A histidine on a short loop between two strands marked one side of the binding site on this target, an HTH arsR-type domain-containing protein from the Parcubacteria group. The binder was an antibody Fv, with VH and VL each numbered sequentially. Every structure and binding outcome here came from computation, and none from measurement.

Target: MQKLEKAFKALANTKRLQIIRFLLKNKGMSVGEIAEEIETSLKSTSKHLLTLYHAEFLEKDRVHGLTLYNLSGNLGDVERMAVNSIQKHKG

Starting Fv: VH: EVQLQESGPGLVKPSETLSLTCTVSGFSVALFVFSWVRQPPGKGLEWLGVMFAEGNTEYNSVFKSRLTISKDNSKNQVSLKLSSVTAADTAVYYCARLHAPGLEFAYWGQGTLVTVSS VL: DIVLTQSPDSLAVSLGERATINCRASESVEYDGETLLHWFQQKPGQPPKLLIYRASNRASGIPDRFSGSGSRTDFTLTISSLQAEDVAVYYCHQNKKPPSTFGGGTKVEIK

In silico complex, binder last:
Amino acid sequence: MQKLEKAFKALANTKRLQIIRFLLKNKGMSVGEIAEEIETSLKSTSKHLLTLYHAEFLEKDRVHGLTLYNLSGNLGDVERMAVNSIQKHKG
Amino acid sequence: EVQLQESGPGLVKPSETLSLTCTVSGFSVALFVFSWVRQPPGKGLEWLGVMFAEGNTEYNSVFKSRLTISKDNSKNQVSLKLSSVTAADTAVYYCARLHAPGLEFAYWGQGTLVTVSS
Amino acid sequence: DIVLTQSPDSLAVSLGERATINCRASESVEYDGETLLHWFQQKPGQPPKLLIYRASNRASGIPDRFSGSGSRTDFTLTISSLQAEDVAVYYCHQNKKPPSTFGGGTKVEIK
Repeated sequence: MQKLEKAFKALANTKRLQIIRFLLKNKGMSVGEIAEEIETSLKSTSKHLLTLYHAEFLEKDRVHGLTLYNLSGNLGDVERMAVNSIQKHKG
Repeated sequence: EVQLQESGPGLVKPSETLSLTCTVSGFSVALFVFSWVRQPPGKGLEWLGVMFAEGNTEYNSVFKSRLTISKDNSKNQVSLKLSSVTAADTAVYYCARLHAPGLEFAYWGQGTLVTVSS
Repeated sequence: DIVLTQSPDSLAVSLGERATINCRASESVEYDGETLLHWFQQKPGQPPKLLIYRASNRASGIPDRFSGSGSRTDFTLTISSLQAEDVAVYYCHQNKKPPSTFGGGTKVEIK
């Protein structure tokens, strides 16, 4: 139940939904590029990314000293359904 | 709208410190990754180092002992200092913004020539 | 360090003809299925201009006569029909691992 609660709480934020939508279309994005897309500070974006990462929506890799974020390739059923809903949302 | 502009002295004496500033407009230096790249006259491009959004740096080992890259988020500037210069450091110096995920330099300043001569 | 070797050092091509530039890396420039090898054009007195990123993707505003191909260690930039404005020096560049390195450049001229 705690893992499921984390997933729903992670999705309960407009900026985090925007991050997921952005990463559906863009692989390997840095915190700065994500911050520019969702129009918020580096600090706030980092917190959103950590929230999504700890809820297992994201993976991260370090390339040439830069942390790059992707959607997880191993999403659970609830997470996959949520991501599919975000992908289909027209707005 | 997105612009990078290098500035600094055009002439530096041997053994002194070369100091350059890259002034950024159209976006925040705090959000992005910047590199300094130089080009000696008639020669190829040399990567010097990188300033990450979080404020950490990484330097080309050839220059590491003489090189400092810094930034000032309030002035939207990235700066370069290269100490103990010689004639071999004569070059056009560029700042460039890195783009993920390919880690390509998509935006470049116009460059500034620095000549090391007595 | 990843060494990028360009060939030829210079190339003279008639207007409208094909120009081919090669870049060989001393080790693979691939990371996680992405190729971190890029091509730049530089004209006298100007900064480098991104032409091709990740081996084969044209940058915004680049004419379709420019194309890139290759993988791992062997890469090619092709100009299918050389125009007068394509006279420049061309560089390959890798950013897979530090130090970021450039090829030695290929000067393209009109024959």

Initially, that histidine, His64, was hydrogen-bonded to VL Asn95 and rested against VL Pro98. Target Val63, Gly65 and Leu66 were also engaged, while VH reached across to the target's Lys27–Gly28 loop and a helical patch around Glu33 and Leu42.

The first mutant, VH L31I/F32W/P101I, was a poorer predicted binder than the start. Leu31 had lain against target Ala35 and Leu42, Phe32 against Gly32, Glu33 and Glu36, and Pro101 against Lys27 and Gly28. The replacements were still hydrophobic, so shape may have been the problem, but the mutant could not be placed reliably on the target.

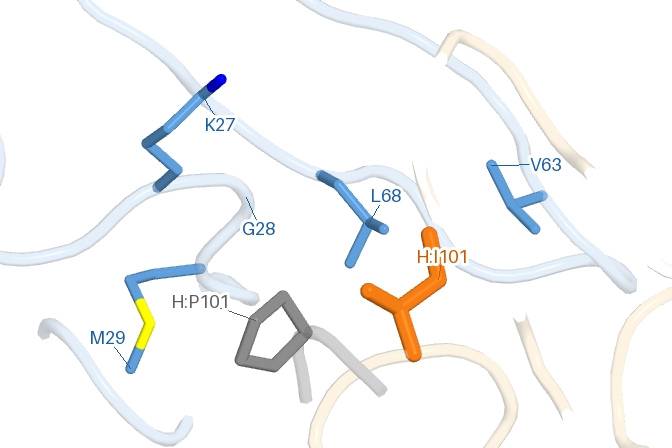
VH P101I overlaid on the earlier pose near target Lys27 and Gly28, with the old side chain gray, the new one orange and target residues blue. Throughout, dashed lines are the polar contacts of just the one model drawn; the description keeps to bonds found in a majority of the models.

VH A100P/P101G reduced predicted binding and left the pose uncertain. The backbone of Ala100 had hydrogen-bonded to target Glu33. Proline lacks an amide hydrogen and glycine adds flexibility, so the pair may have disrupted that bond or loosened CDR-H3.

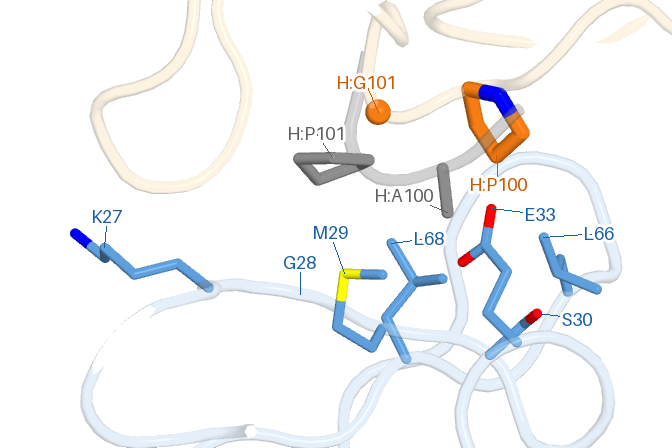
VH A100P/P101G superimposed on the earlier pose, beside target Gly28 and Glu33.

With VH F32N/E58T/R97N, the modelled interaction got weaker. Phe32 lost the ring that had covered the target helix, while Glu58 and Arg97 had only grazed target His64 and Glu36, respectively. Lost packing was a plausible cause, though no dependable structure emerged to confirm it.

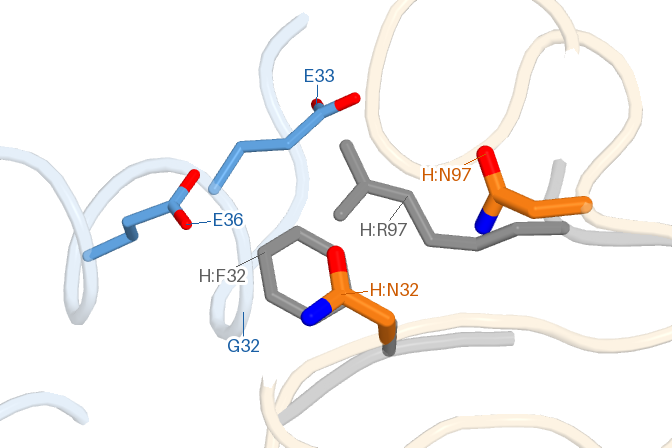
VH F32N/R97N on the earlier pose, facing target Gly32, Glu33 and Glu36.

VH A30E/L31W with VL S100G was inferior by the score. Both VH positions had been near target Leu42, and VL Ser100 had brushed target His64. A new charge and a bulky indole may have fitted poorly beside Leu42, but the complex was too uncertain to tell.

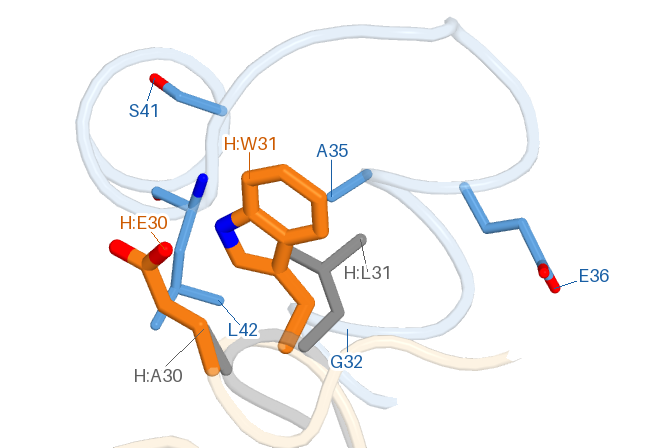
VH A30E/L31W laid over the earlier pose near target Ala35 and Leu42.

VH V33Q/A100L was predicted to be harmful, with no clear binding orientation. Val33 had lightly touched target Leu66, a neighbor perhaps less suited to polar glutamine. Leucine at VH 100 may also have crowded the backbone bond to target Glu33.

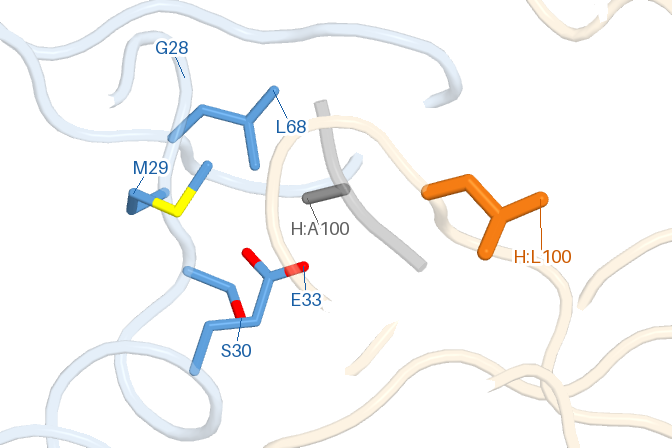
VH A100L with target Met29, Ser30 and Glu33.

Predicted binding was reduced for VH N56S with VL N95D/S100T. VH Asn56 had no consistent partner, whereas VL Asn95 had bonded to target His64, with Ser100 at the fringe. Adding charge there may have upset the arrangement, though the new contacts could not be established. The starting design remained the current lead.

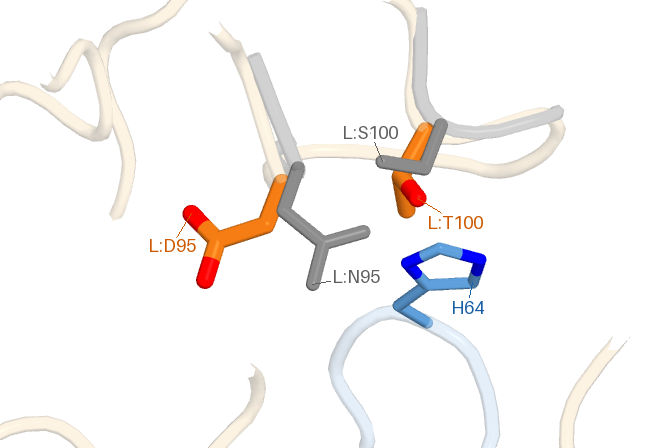
VL N95D/S100T overlaid on the earlier pose around target His64.

VH H99R/P101R/A106Q was a better predicted binder and became the current lead. Arg101 lay against target Lys27 and Gly28 as proline had, Arg99 kept a marginal contact with target Glu33, and position 106 stayed out of contact. Positive charge near the glutamate may have helped, but these contacts alone did not explain the gain.

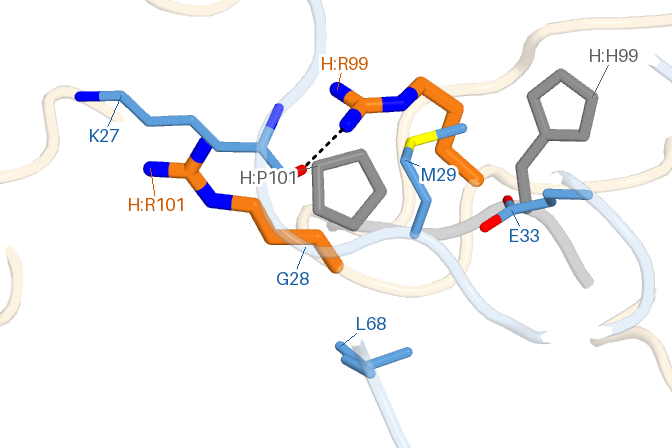
VH H99R/P101R alongside target Lys27, Gly28 and Glu33.

VH F32K/R99T/L103H made the modelled interaction far weaker, and no trustworthy pose remained. In the current lead, Phe32 covered target Gly32 and Glu33, Arg99 skimmed Glu33, and Leu103 leaned on target His64. Making hydrophobic contacts polar while removing the arginine could have hurt in several places at once.

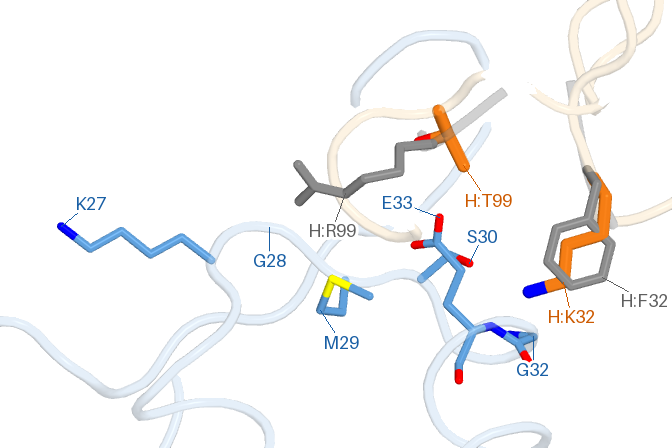
VH F32K/R99T superimposed on the earlier pose near target Gly32 and Glu33.

VH F32L/L103I was a far poorer predicted binder, also without a settled placement. The residues that had met the target helix and His64 stayed hydrophobic, suggesting that a greasy side chain was not enough. The flat ring at 32, the branching at 103, or both may have mattered.

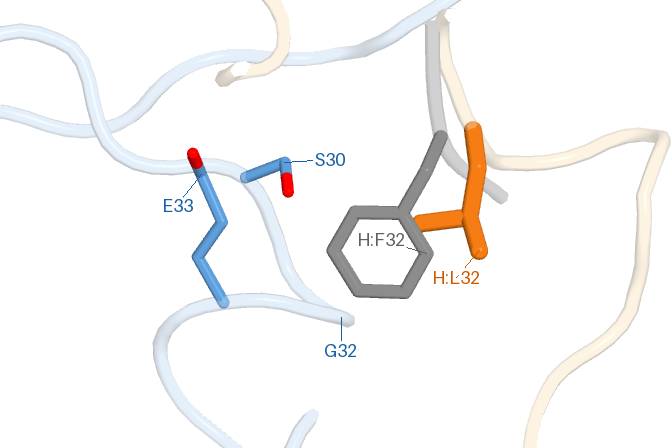
VH F32L next to target Ser30, Gly32 and Glu33.

VL V29L/N57D left predicted binding essentially unchanged. Neither position held a lasting contact with the target before or after, which probably explained the indifference. These mutations were not kept.

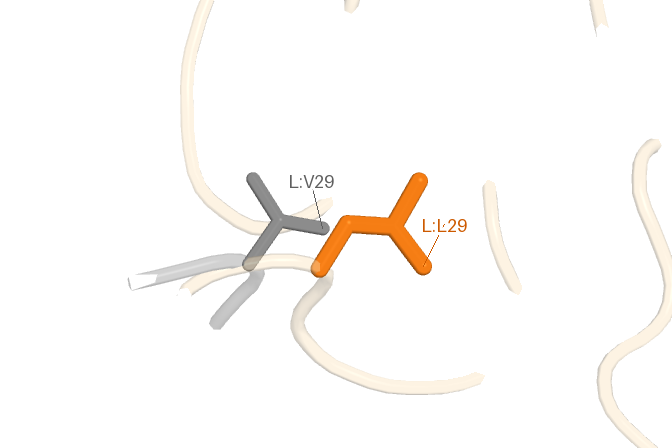
VL V29L, with no target residue near enough to draw.

VH L31Y/E54D improved predicted binding and was carried forward. Tyr31 took over the contact with target Leu42, offering it a broader surface. The shorter Asp54 gave up glutamate's salt bridge to target Arg62 and most of its contact with Gly65. The tyrosine may have outweighed those losses, but neither mutation was tested alone.

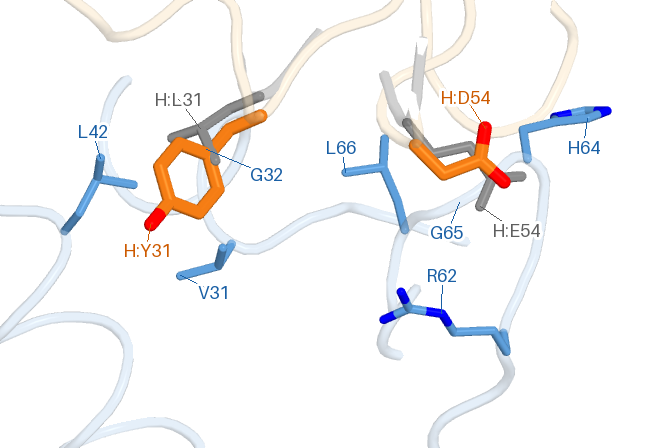
VH L31Y/E54D with target Leu42, Arg62 and Gly65.

VH Y31F/F32M was far inferior by the score. It removed the hydroxyl from the ring on target Leu42 and replaced the ring over target Gly32 and Glu36 with a flexible chain. Either could have been costly, and the model was too unsure of the pose to distinguish them.

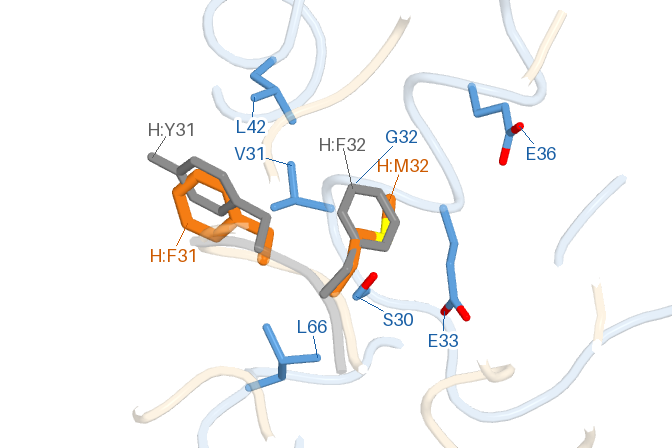
VH Y31F/F32M near target Gly32, Glu36 and Leu42.

With VH F52Y and VL E30Y, the modelled interaction got stronger, and both joined the current lead. VH Tyr52 rested on target His64 just as phenylalanine had, and VL 30 had no regular partner in either form. The contacts offered no clear reason for the improvement.

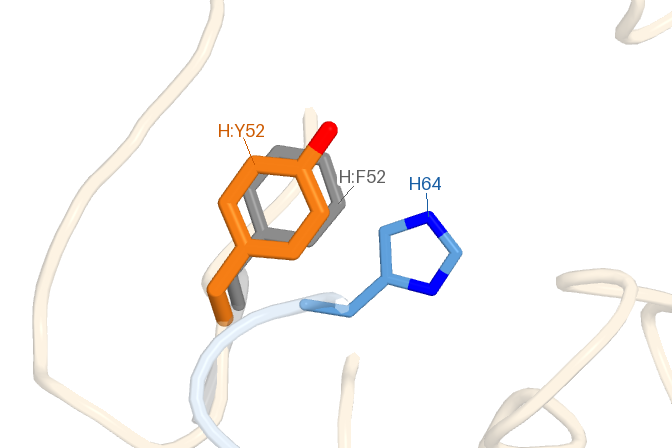
VH F52Y beside target His64.

VH V33I/L103Y with VL N95S was superior by the score and became the current lead. Ile33 pressed against target Leu66, which valine had scarcely reached, and Tyr103 replaced leucine's nonpolar contact with a hydrogen bond to target His64. VL 95, by now disengaged, stayed so. Elsewhere, VH Asp54 settled against His64 and bonded to it backbone to backbone, and VH Arg99 bonded to the target Lys27 backbone, although VH Ala100 lost a backbone bond to His64. A closer fit around the histidine loop seemed a likely source of the gain.

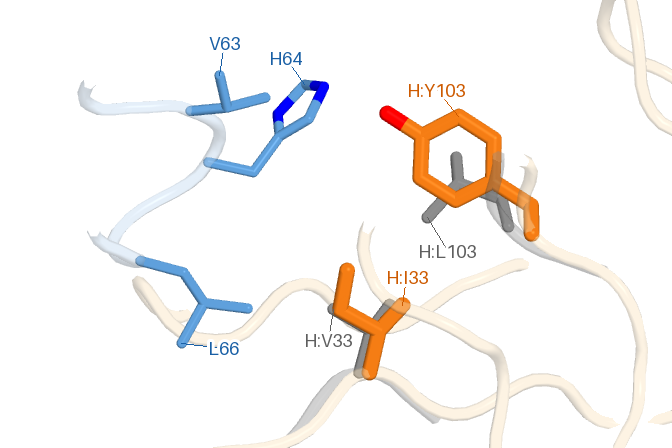
VH V33I/L103Y with target Val63, His64 and Leu66.

VH Y103L with VL E34D/S95T greatly reduced predicted binding and was discarded. Leu103 still touched target His64 but lacked tyrosine's hydrogen bond, and VH Ala53 and Asp54 lost their backbone bonds to that residue. VL Asp34 dropped a faint contact with target Lys27, while VL 95 remained uninvolved. VH Arg99 and Arg101 gained bonds to the target backbone, and Arg99 a salt bridge to Glu33, but these apparently did not compensate for the looser hold on His64.

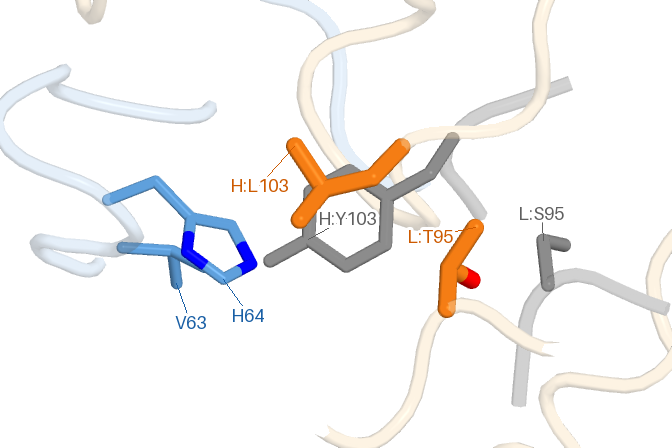
VH Y103L and VL S95T near target Val63 and His64.

The best design overall, a far better predicted binder than the start, carried VH L31Y/V33I/F52Y/E54D/H99R/P101R/L103Y/A106Q and VL E30Y/N95S. Its interface was modelled with confidence.

Final Fv: VH: EVQLQESGPGLVKPSETLSLTCTVSGFSVAYFIFSWVRQPPGKGLEWLGVMYADGNTEYNSVFKSRLTISKDNSKNQVSLKLSSVTAADTAVYYCARLRARGYEFQYWGQGTLVTVSS VL: DIVLTQSPDSLAVSLGERATINCRASESVYYDGETLLHWFQQKPGQPPKLLIYRASNRASGIPDRFSGSGSRTDFTLTISSLQAEDVAVYYCHQSKKPPSTFGGGTKVEIK

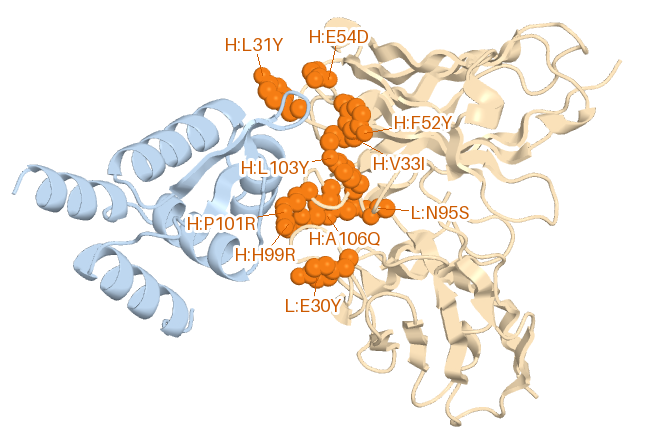
The whole final complex, with the target pale blue, the binder pale orange and side chains that differ from the start as orange spheres.

The predictions favored an interface carried by VH and centered on target His64: an aromatic ring against it at VH 52, a hydrogen-bonding tyrosine at 103, and backbone bonds from 53 and 54. Next door, target Leu66 suited the nonpolar VH Ile33 and Ala53. The helical patch took aromatic rings, VH Tyr31 on target Leu42 and VH Phe32 over Gly32 and Glu36, along with a salt bridge from VH Arg97 to Glu36. Arginines at VH 99 and 101 lined the target's Lys27–Met29 loop, flanking a small Ala100 whose backbone bonded to Glu33.

The predictions argued against replacing VH Phe32 or Ala100, since every mutant that did so fared worse, though always with other mutations present. They also discouraged giving up the hydrogen bonds to target His64, even in exchange for new polar contacts elsewhere.